# Antibody side chains against a DUF7716 domain

How does an antibody grip a surface that mixes many carboxylates with exposed aromatic rings? Acidic groups need polar partners to replace the water they lose, while rings favor close, nonpolar company. This site, on a DUF7716 domain-containing protein from Burkholderiales, presents both.

Target sequence: MKTYRSVQDLLDELDSLDWDSALFVDHRAWMADPWHAEILLLEGDDELEDVAPGTHLPKIAKSRNMRQLFDMQTFRGIVEFERRRNSTASLADIVFAVNYYREMDDFYDPQD

Starting antibody Fv: VH: QVQLQESGPGLVAPSQSLSITCTVSGFSLTSYVVNWVRQPPGKGLEWLGMISQGGTTRYNSALKSRLSISKDNSKSQVFLKMNSLHTDDTARYYCARIENNSFAYWGQGTTLTVSS VL: DIVLTQSPASLSASVGETVTITCRASGNIKRKLAWYQQKQGKSPQLLVYYAKFLQDGVPSRFSGSGSGTQYSLKINSLQPEDFGSYYCQHLSRPPFTFGGGTKLEIK

Co-folded model of the target and the binder:
């Protein structure tokens, strides 16, 4: 497992992260300050399938009061789509696209 | 420069096993997902399976019992094995790399003929 | 498994015409759709990713559109080099299935 102190630190490593992993955050901390919210990365079946009884939530995420933000495929997709759509996308644009996807269950595309 | 190249036996008898190697260059298998696709003569494309950076595999549901994908990161090689071959397994076999949730890079493919 | 229904299965057109190929998914694939061109005897070539973005080097006469379950590839002002086979593929979740293909032939 890995822990990131900011979304920028996560983005700096994004290309090297396992496609079959998932990201977890404290939902309140993310909504309040997504730039500095702690992000937990869990990789592989050993970490992701060690769940709390009666749930699908990994025990280590539960112990930190965290819920899944996205799986890696979806998170990479949000970043890739936003960067292709806007070649000068800022960190703020990326965070907006992430939160848009959480609300709308679709990519942000103002040309729709 | 990203490159993928498939190599295999060419001709195999029915009921035997297939082993095809995808040799990659210009990128690390620890950083990219590799997929296998086949195409029977005159027919469409069929996804076979994938292997992730960490070695997790996913397979075509209809072929799962006969397929195995593995890799050797240090040799830059991905392996496709298929057991219990039928003449219907005659096809061109490709490996491809995921980028932007699509197959941007393909090998040239290698032809397998399954015939008595 | 998500099934992609691609239509038409074959199409005849003249140089300079505009054609549209459609791809319908059996479930919501959330724009995780790619389009490929394949010329006879060659490997598939990526045209479009995330339903709408052109791969580098693809001419602007190609365009992709759609969301949810309905997607299209449009080719404006057909050129001789555009004749061949076209496939859609979803990458929403494994298995990453392809459409049945569309053969585009010169009239």
């Amino acid at each position: 497992m890995k822990t990131y102190r900011s979304v920028q630190d996560l983005l700096d490593e994004l290309d090297s992260l396992d496609w079959d992993s998932a990201l977890f955050v404290d939902h309140r901390a993310w909504m309040a300050d997504p730039w500095h919210a702690e992000i937990l990365l869990l990789e592989g079946d050993d970490e992701l399938e060690d769940v709390a009884p009666g749930t699908h939530l990994p025990k280590i995420a539960k112990s930190r009061n965290m819920r899944q933000l996205f799986d890696m495929q979806t998170f990479r997709g949000i970043v890739e789509f936003e960067r292709r759509r806007n070649s000068t996308a800022s960190l703020a644009d990326i965070v907006f696209a992430v939160n848009y996807y959480r609300e709308m269950d679709d990519f942000y595309d103002p040309q729709d | 420069q990203v490159q993928l190249q498939e190599s295999g036996p060419g001709l195999v008898a029915p009921s035997q096993s297939l082993s095809i190697t995808c040799t990659v260059s210009g990128f690390s298998l620890t950083s990219y997902v590799v997929n296998w696709v086949r195409q029977p003569p005159g027919k469409g494309l069929e996804w076979l399976g994938m292997i992730s950076q960490g070695g997790t595999t996913r397979y075509n549901s209809a072929l799962k019992s006969r397929l195995s994908i593995s890799k050797d990161n240090s040799k830059s090689q991905v392996f496709l094995k298929m057991n219990s071959l039928h003449t219907d397994d005659t096809a061109r076999y490709y490996c491809a790399r995921i980028e932007n949730n699509s197959f941007a890079y393909w090998g040239q493919g290698t032809t397998l003929t399954v015939s008595s | 498994d998500i099934v992609l229904t691609q239509s038409p299965a074959s199409l005849s057109a003249s140089v300079g015409e505009t054609v549209t190929i459609t791809c319908r998914a059996s479930g919501n694939i959330k724009r995780k759709l790619a389009w490929y061109q394949q010329k006879q005897g060659k490997s598939p070539q990526l045209l479009v990713y995330y339903a709408k973005f052109l791969q580098d080097g693809v001419p602007s006469r190609f365009s992709g559109s759609g969301s949810g379950t309905q997607y299209s590839l449009k080719i404006n002002s057909l050129q001789p080099e555009d004749f061949g086979s076209y496939y859609c593929q979803h990458l929403s979740r494994p298995p990453f299935t392809f459409g049945g293909g569309t053969k585009l032939e010169i009239k």

Every structure and outcome here comes from computer prediction, with nothing measured at the bench. Antibody residues are marked VH or VL and numbered sequentially along each chain; unmarked residues belong to the target. Each round is compared with the parent sequence, the best design up to that point.

## Round 1: asparagine in place of VL Lys30

What happens when this CDR-L1 position loses its charge?

Prediction: The substitution is expected to diminish binding sharply. VL Lys30 lies against Asp105 and forms a salt bridge with it. The variant cannot be placed reliably on the target, probably because asparagine lacks both the reach and the charge.

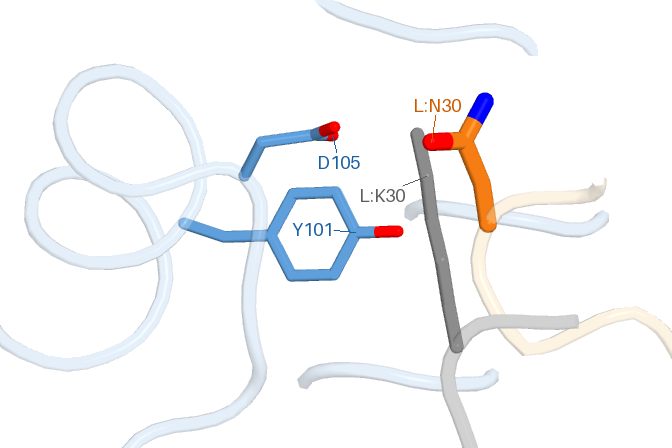
Asparagine in place of VL Lys30 near Tyr101 and Asp105, with the old side chain gray, the new one orange and target residues blue. Only one of the repeated predictions is pictured each time, with dashes for its possible hydrogen bonds; the text goes by what most predictions agree on, which may be fewer bonds.

## Round 2: alanine in place of VH Ser52

How much does one hydroxyl in CDR-H2 matter?

Prediction: Removing it greatly diminishes modelled binding and leaves the docking uncertain. VH Ser52 only grazes Asp18, so its contacts do not explain so large an effect.

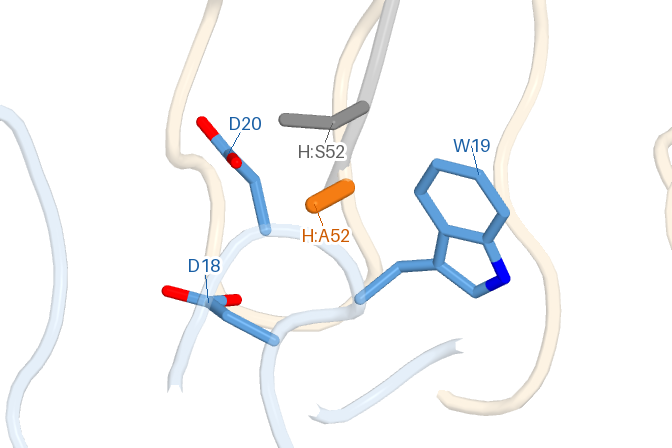
Alanine in place of VH Ser52, with Asp18, Trp19 and Asp20.

## Round 3: leucine in place of VH Gln53, tryptophan in place of VL Tyr50

What follows from making both CDR2 loops more hydrophobic?

Prediction: The pair is predicted to diminish binding severely, with no dependable complex. VH Gln53 hydrogen-bonds to the backbone of Leu17 and Trp19, which leucine's side chain cannot do. VL Tyr50 nestles against Gly77, Glu80, Phe81 and Phe107 and hydrogen-bonds to Glu80, a fit that tryptophan may spoil. Either substitution could be responsible.

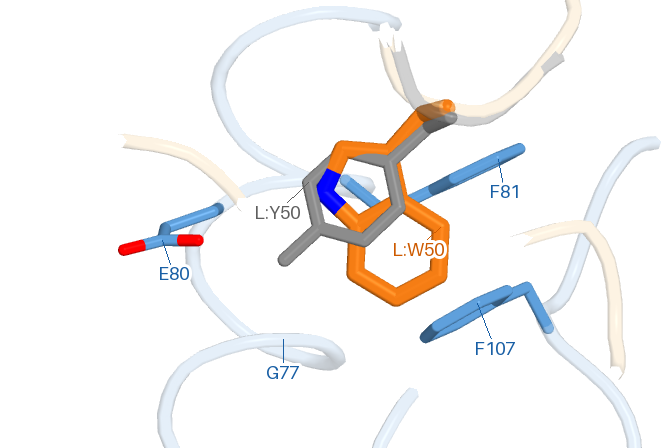
Tryptophan in place of VL Tyr50, overlaid on the parent's pose, with Gly77, Glu80, Phe81 and Phe107.

## Round 4: phenylalanine in place of VL Lys32

How does a ring compare with a charge at this CDR-L1 position?

Prediction: Phenylalanine is predicted to boost binding. The lysine merely brushes Thr74, Tyr101 and Phe107, whereas the ring rests on Gly77 and Phe107. Glycine leaves the helix surface open, which plausibly suits a flat side chain. This variant becomes the parent sequence.

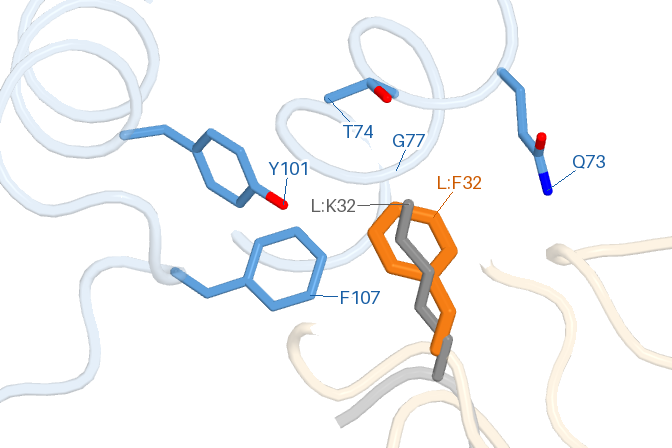
Phenylalanine in place of VL Lys32, with Thr74, Gly77, Tyr101 and Phe107.

## Round 5: lysine in place of VH Gln53, glutamate in place of VL Arg31

What do a new charge in CDR-H2 and a reversed one in CDR-L1 do?

Prediction: Computed binding is greatly diminished, and no trustworthy pose emerges. VL Arg31 forms salt bridges with Asp106, Asp109 and Asp112, which would likely repel glutamate. Lysine may also fail to reproduce the backbone bonds of VH Gln53, so the cause cannot be separated.

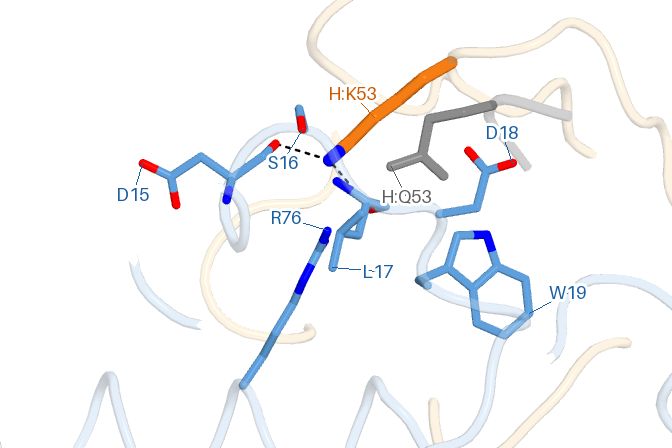
Lysine in place of VH Gln53, with Leu17, Asp18 and Trp19.

## Round 6: tyrosine in place of VH Asn100, threonine in place of VH Asn101

How does CDR-H3 respond to exchanging both asparagines?

Prediction: Together these are expected to diminish binding steeply, leaving the pose unresolved. VH Asn100 hardly reaches Glu80, but VH Asn101 hydrogen-bonds to Trp19 and Gln73. Threonine might miss those partners, or tyrosine might crowd the interface.

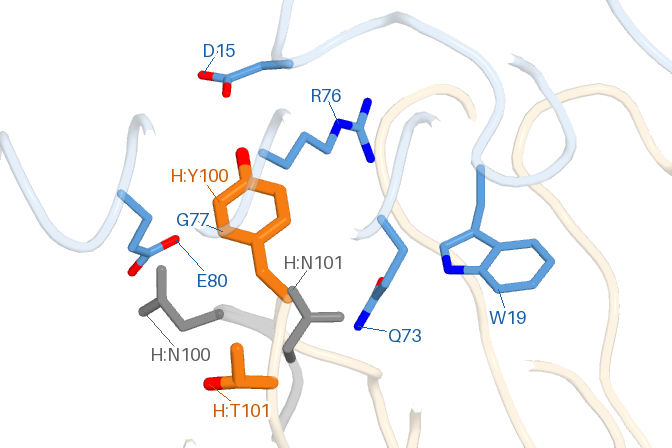
Tyrosine and threonine in place of VH Asn100 and VH Asn101, with Trp19, Gln73 and Glu80.

## Round 7: alanine in place of VL Tyr50

What is the effect of trimming this CDR-L2 side chain to a methyl group?

Prediction: Modelled binding is diminished by a wide margin. Alanine still touches Phe81 but gives up Gly77, Phe107 and the hydrogen bond to Glu80. New contacts elsewhere, including VL Asn28 with Asp105, apparently cannot replace a ring that both packs and bonds.

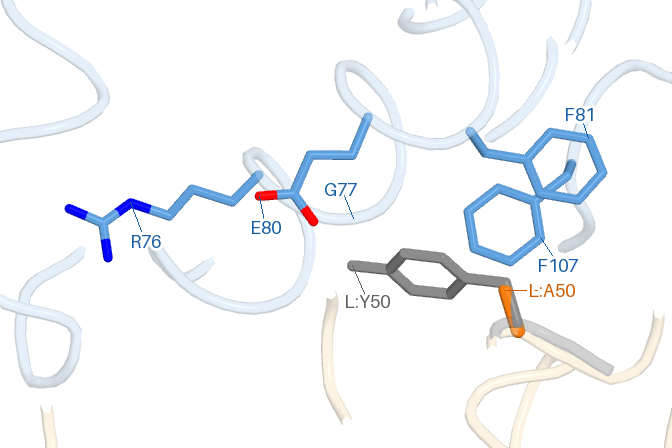
Alanine in place of VL Tyr50, with Gly77, Glu80, Phe81 and Phe107.

## Round 8: lysine in place of VH Gly54, valine in place of VL Leu91

What comes of adding a side chain in CDR-H2 while shortening one in CDR-L3?

Prediction: The combination is predicted to boost binding. VH Lys54 keeps glycine's backbone bond to Asp18, packs against that residue and adds a salt bridge to Glu43. Nearby, VH Thr56 gains a hydrogen bond to Asp20. VL Val91 retains leucine's backbone bond to Gln73. The lysine offers the more visible explanation, but neither substitution is tested alone. Both enter the parent sequence.

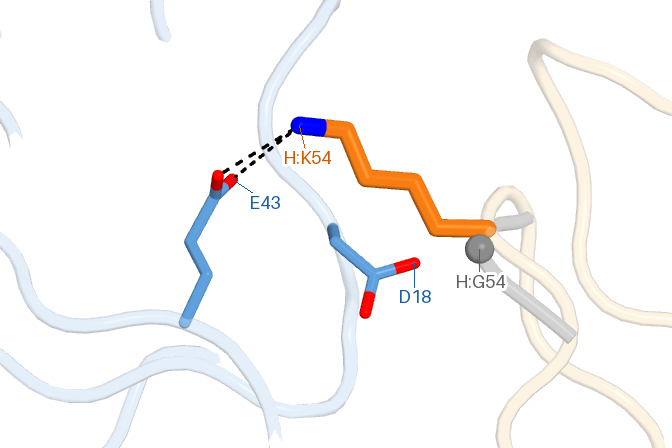
Lysine in place of VH Gly54, with Asp18 and Glu43.

## Round 9: leucine in place of VH Arg58

How does an uncharged residue fare at this CDR-H2 position?

Prediction: Binding is predicted to stay about level. Leucine loses the salt bridge to Asp20 but still leans on Trp19, suggesting that packing matters more than charge here. The parent sequence keeps arginine.

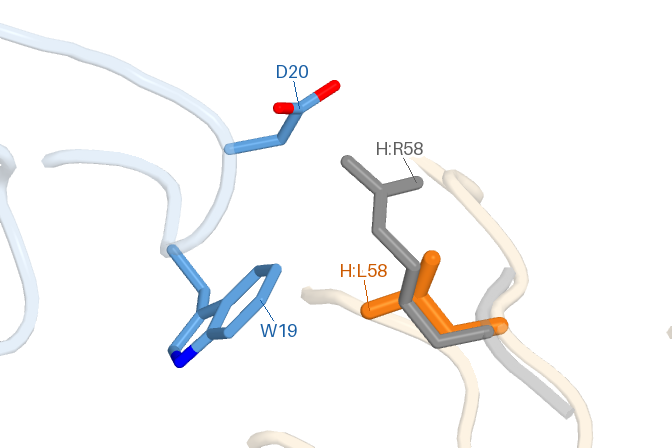
Leucine in place of VH Arg58, with Trp19 and Asp20.

## Round 10: methionine in place of VH Ile98

What does a longer, unbranched side chain do in CDR-H3?

Prediction: Methionine boosts computed binding and is carried forward. Isoleucine has no consistent target contact, and methionine only skims Trp19. The benefit may be indirect: VH Arg58 gains a salt bridge to Asp45, while Gln73 gains a bond from the VL Ser92 backbone and packing from VL Phe96.

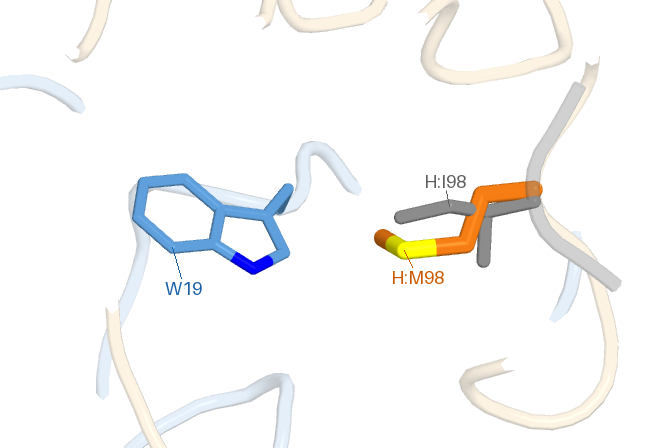
Methionine in place of VH Ile98, with Trp19.

## Round 11: glycine in place of VH Asn100, leucine in place of VL Phe32

What results from shrinking both side chains?

Prediction: The pair is expected to diminish binding. Glycine, like asparagine, scarcely meets Glu80, while leucine keeps Phe107 but loses Gly77. The bonds from VH Asn101 and VL Ser92 to Gln73 also disappear. Lost ring packing or a looser CDR-H3 could each contribute.

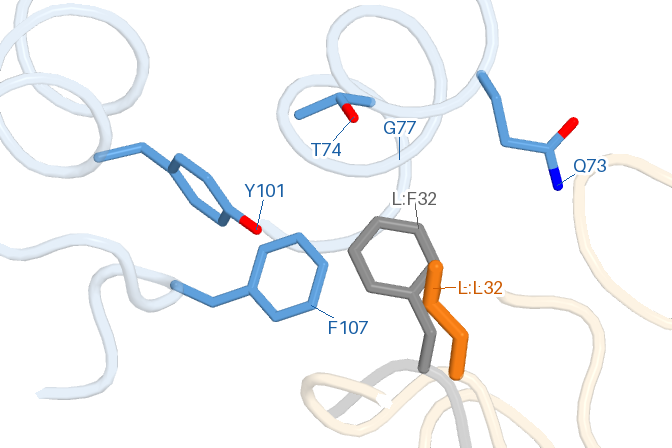
Leucine in place of VL Phe32, with Gln73, Gly77 and Phe107.

## Round 12: alanine in place of VH Gln53

What happens when this amide alone is removed?

Prediction: Alanine is predicted to diminish binding heavily. The hydrogen bonds to the Leu17 and Trp19 backbone vanish, leaving only faint contact with Asp18. Glutamine appears to anchor this target loop, consistent with rounds 3 and 5.

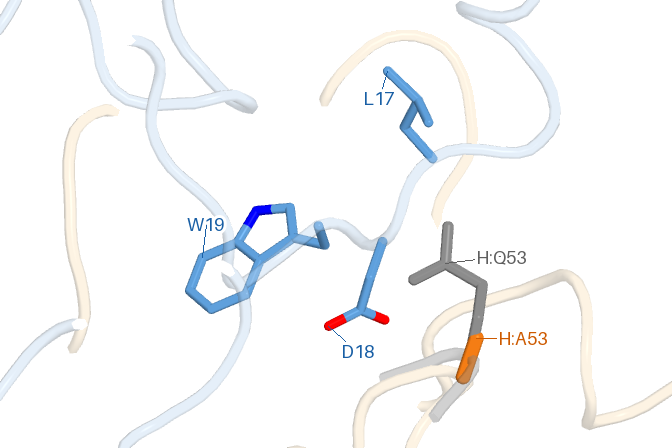
Alanine in place of VH Gln53, with Leu17, Asp18 and Trp19.

## Round 13: tyrosine in place of VH Lys54

How does a hydroxyl compare with an amine here?

Prediction: Tyrosine diminishes modelled binding. It preserves the Asp18 contacts but trades the Glu43 salt bridge for a hydrogen bond, and VH Thr56 loses its bond to Asp20. A flexible cation seems the better match for this acidic patch.

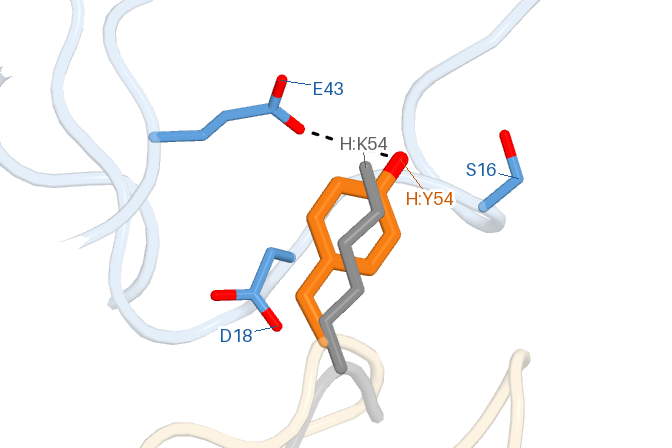
Tyrosine in place of VH Lys54, with Asp18 and Glu43.

## Round 14: histidine in place of VH Asn100

What does an imidazole bring to this CDR-H3 position?

Prediction: Expected binding is essentially unchanged. Histidine turns a glancing contact with Glu80 into a hydrogen bond, but that may only repay the cost of displacing water. Asparagine stays.

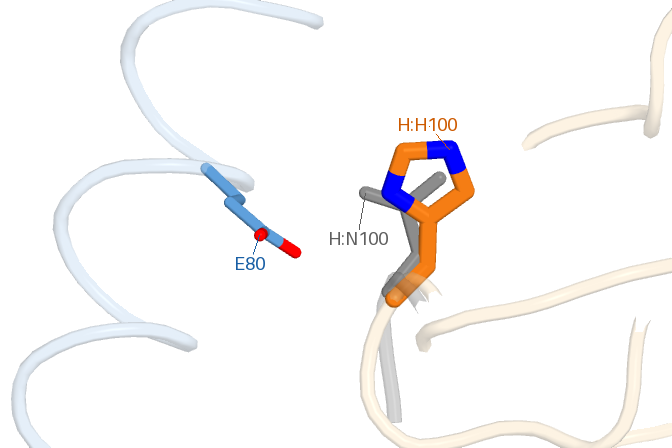
Histidine in place of VH Asn100, with Glu80.

## Round 15: leucine in place of VH Arg58, glutamate in place of VL Lys52

What follows from replacing these two cations?

Prediction: Binding is predicted to be greatly diminished. In CDR-L2, glutamate still touches Phe81 but exchanges the Asp109 salt bridge for like charge beside Asp109 and Asp112. Leucine keeps Trp19 but loses Asp20 and Asp45. Repulsion is the likelier cause, given round 9, although that parent lacked the Asp45 bridge.

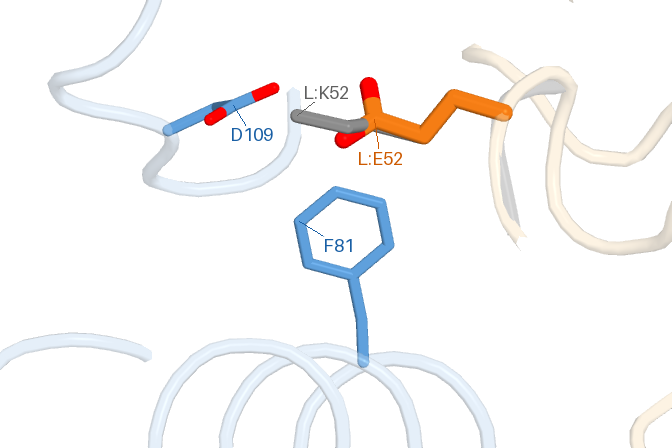
Glutamate in place of VL Lys52, with Phe81 and Asp109.

## The resulting design

The best design comes from round 10 and carries VH Lys54, VH Met98, VL Phe32 and VL Val91. Its interface is modelled with confidence, and its predicted binding far exceeds that of the starting Fv.

Final sequence: VH: QVQLQESGPGLVAPSQSLSITCTVSGFSLTSYVVNWVRQPPGKGLEWLGMISQKGTTRYNSALKSRLSISKDNSKSQVFLKMNSLHTDDTARYYCARMENNSFAYWGQGTTLTVSS VL: DIVLTQSPASLSASVGETVTITCRASGNIKRFLAWYQQKQGKSPQLLVYYAKFLQDGVPSRFSGSGSGTQYSLKINSLQPEDFGSYYCQHVSRPPFTFGGGTKLEIK

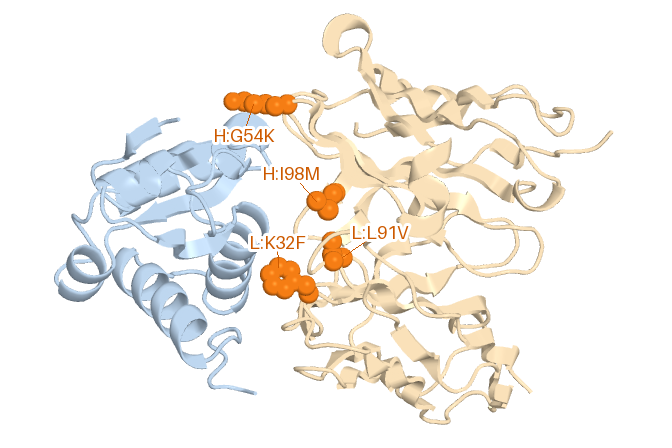
The whole final complex, with the target pale blue, the antibody pale orange and the substituted side chains as orange spheres.

## What this target wants

The predictions favor cations facing the acidic stretch from Asp105 to Asp112, supplied by VL Lys30, VL Arg31 and VL Lys52. Beside them, they favor aromatic rings over Gly77 and Phe107: VL Phe32, and VL Tyr50 with its hydroxyl directed at Glu80.

Along the loop from Leu17 to Asp20, they favor VH Gln53 for backbone hydrogen bonds and VH Ser52, which bonds to Asp18 in the final model. VH Lys54 suits neighboring Glu43, and VH Met98 seems to help indirectly. VH Asn101 is worth keeping for its bond to Gln73, though it is never changed alone. There is some latitude at VH 58 and VH 100.

The models argue against placing carboxylates near the target's aspartates, trimming the anchoring side chains, or assuming that a residue with little contact is free to change.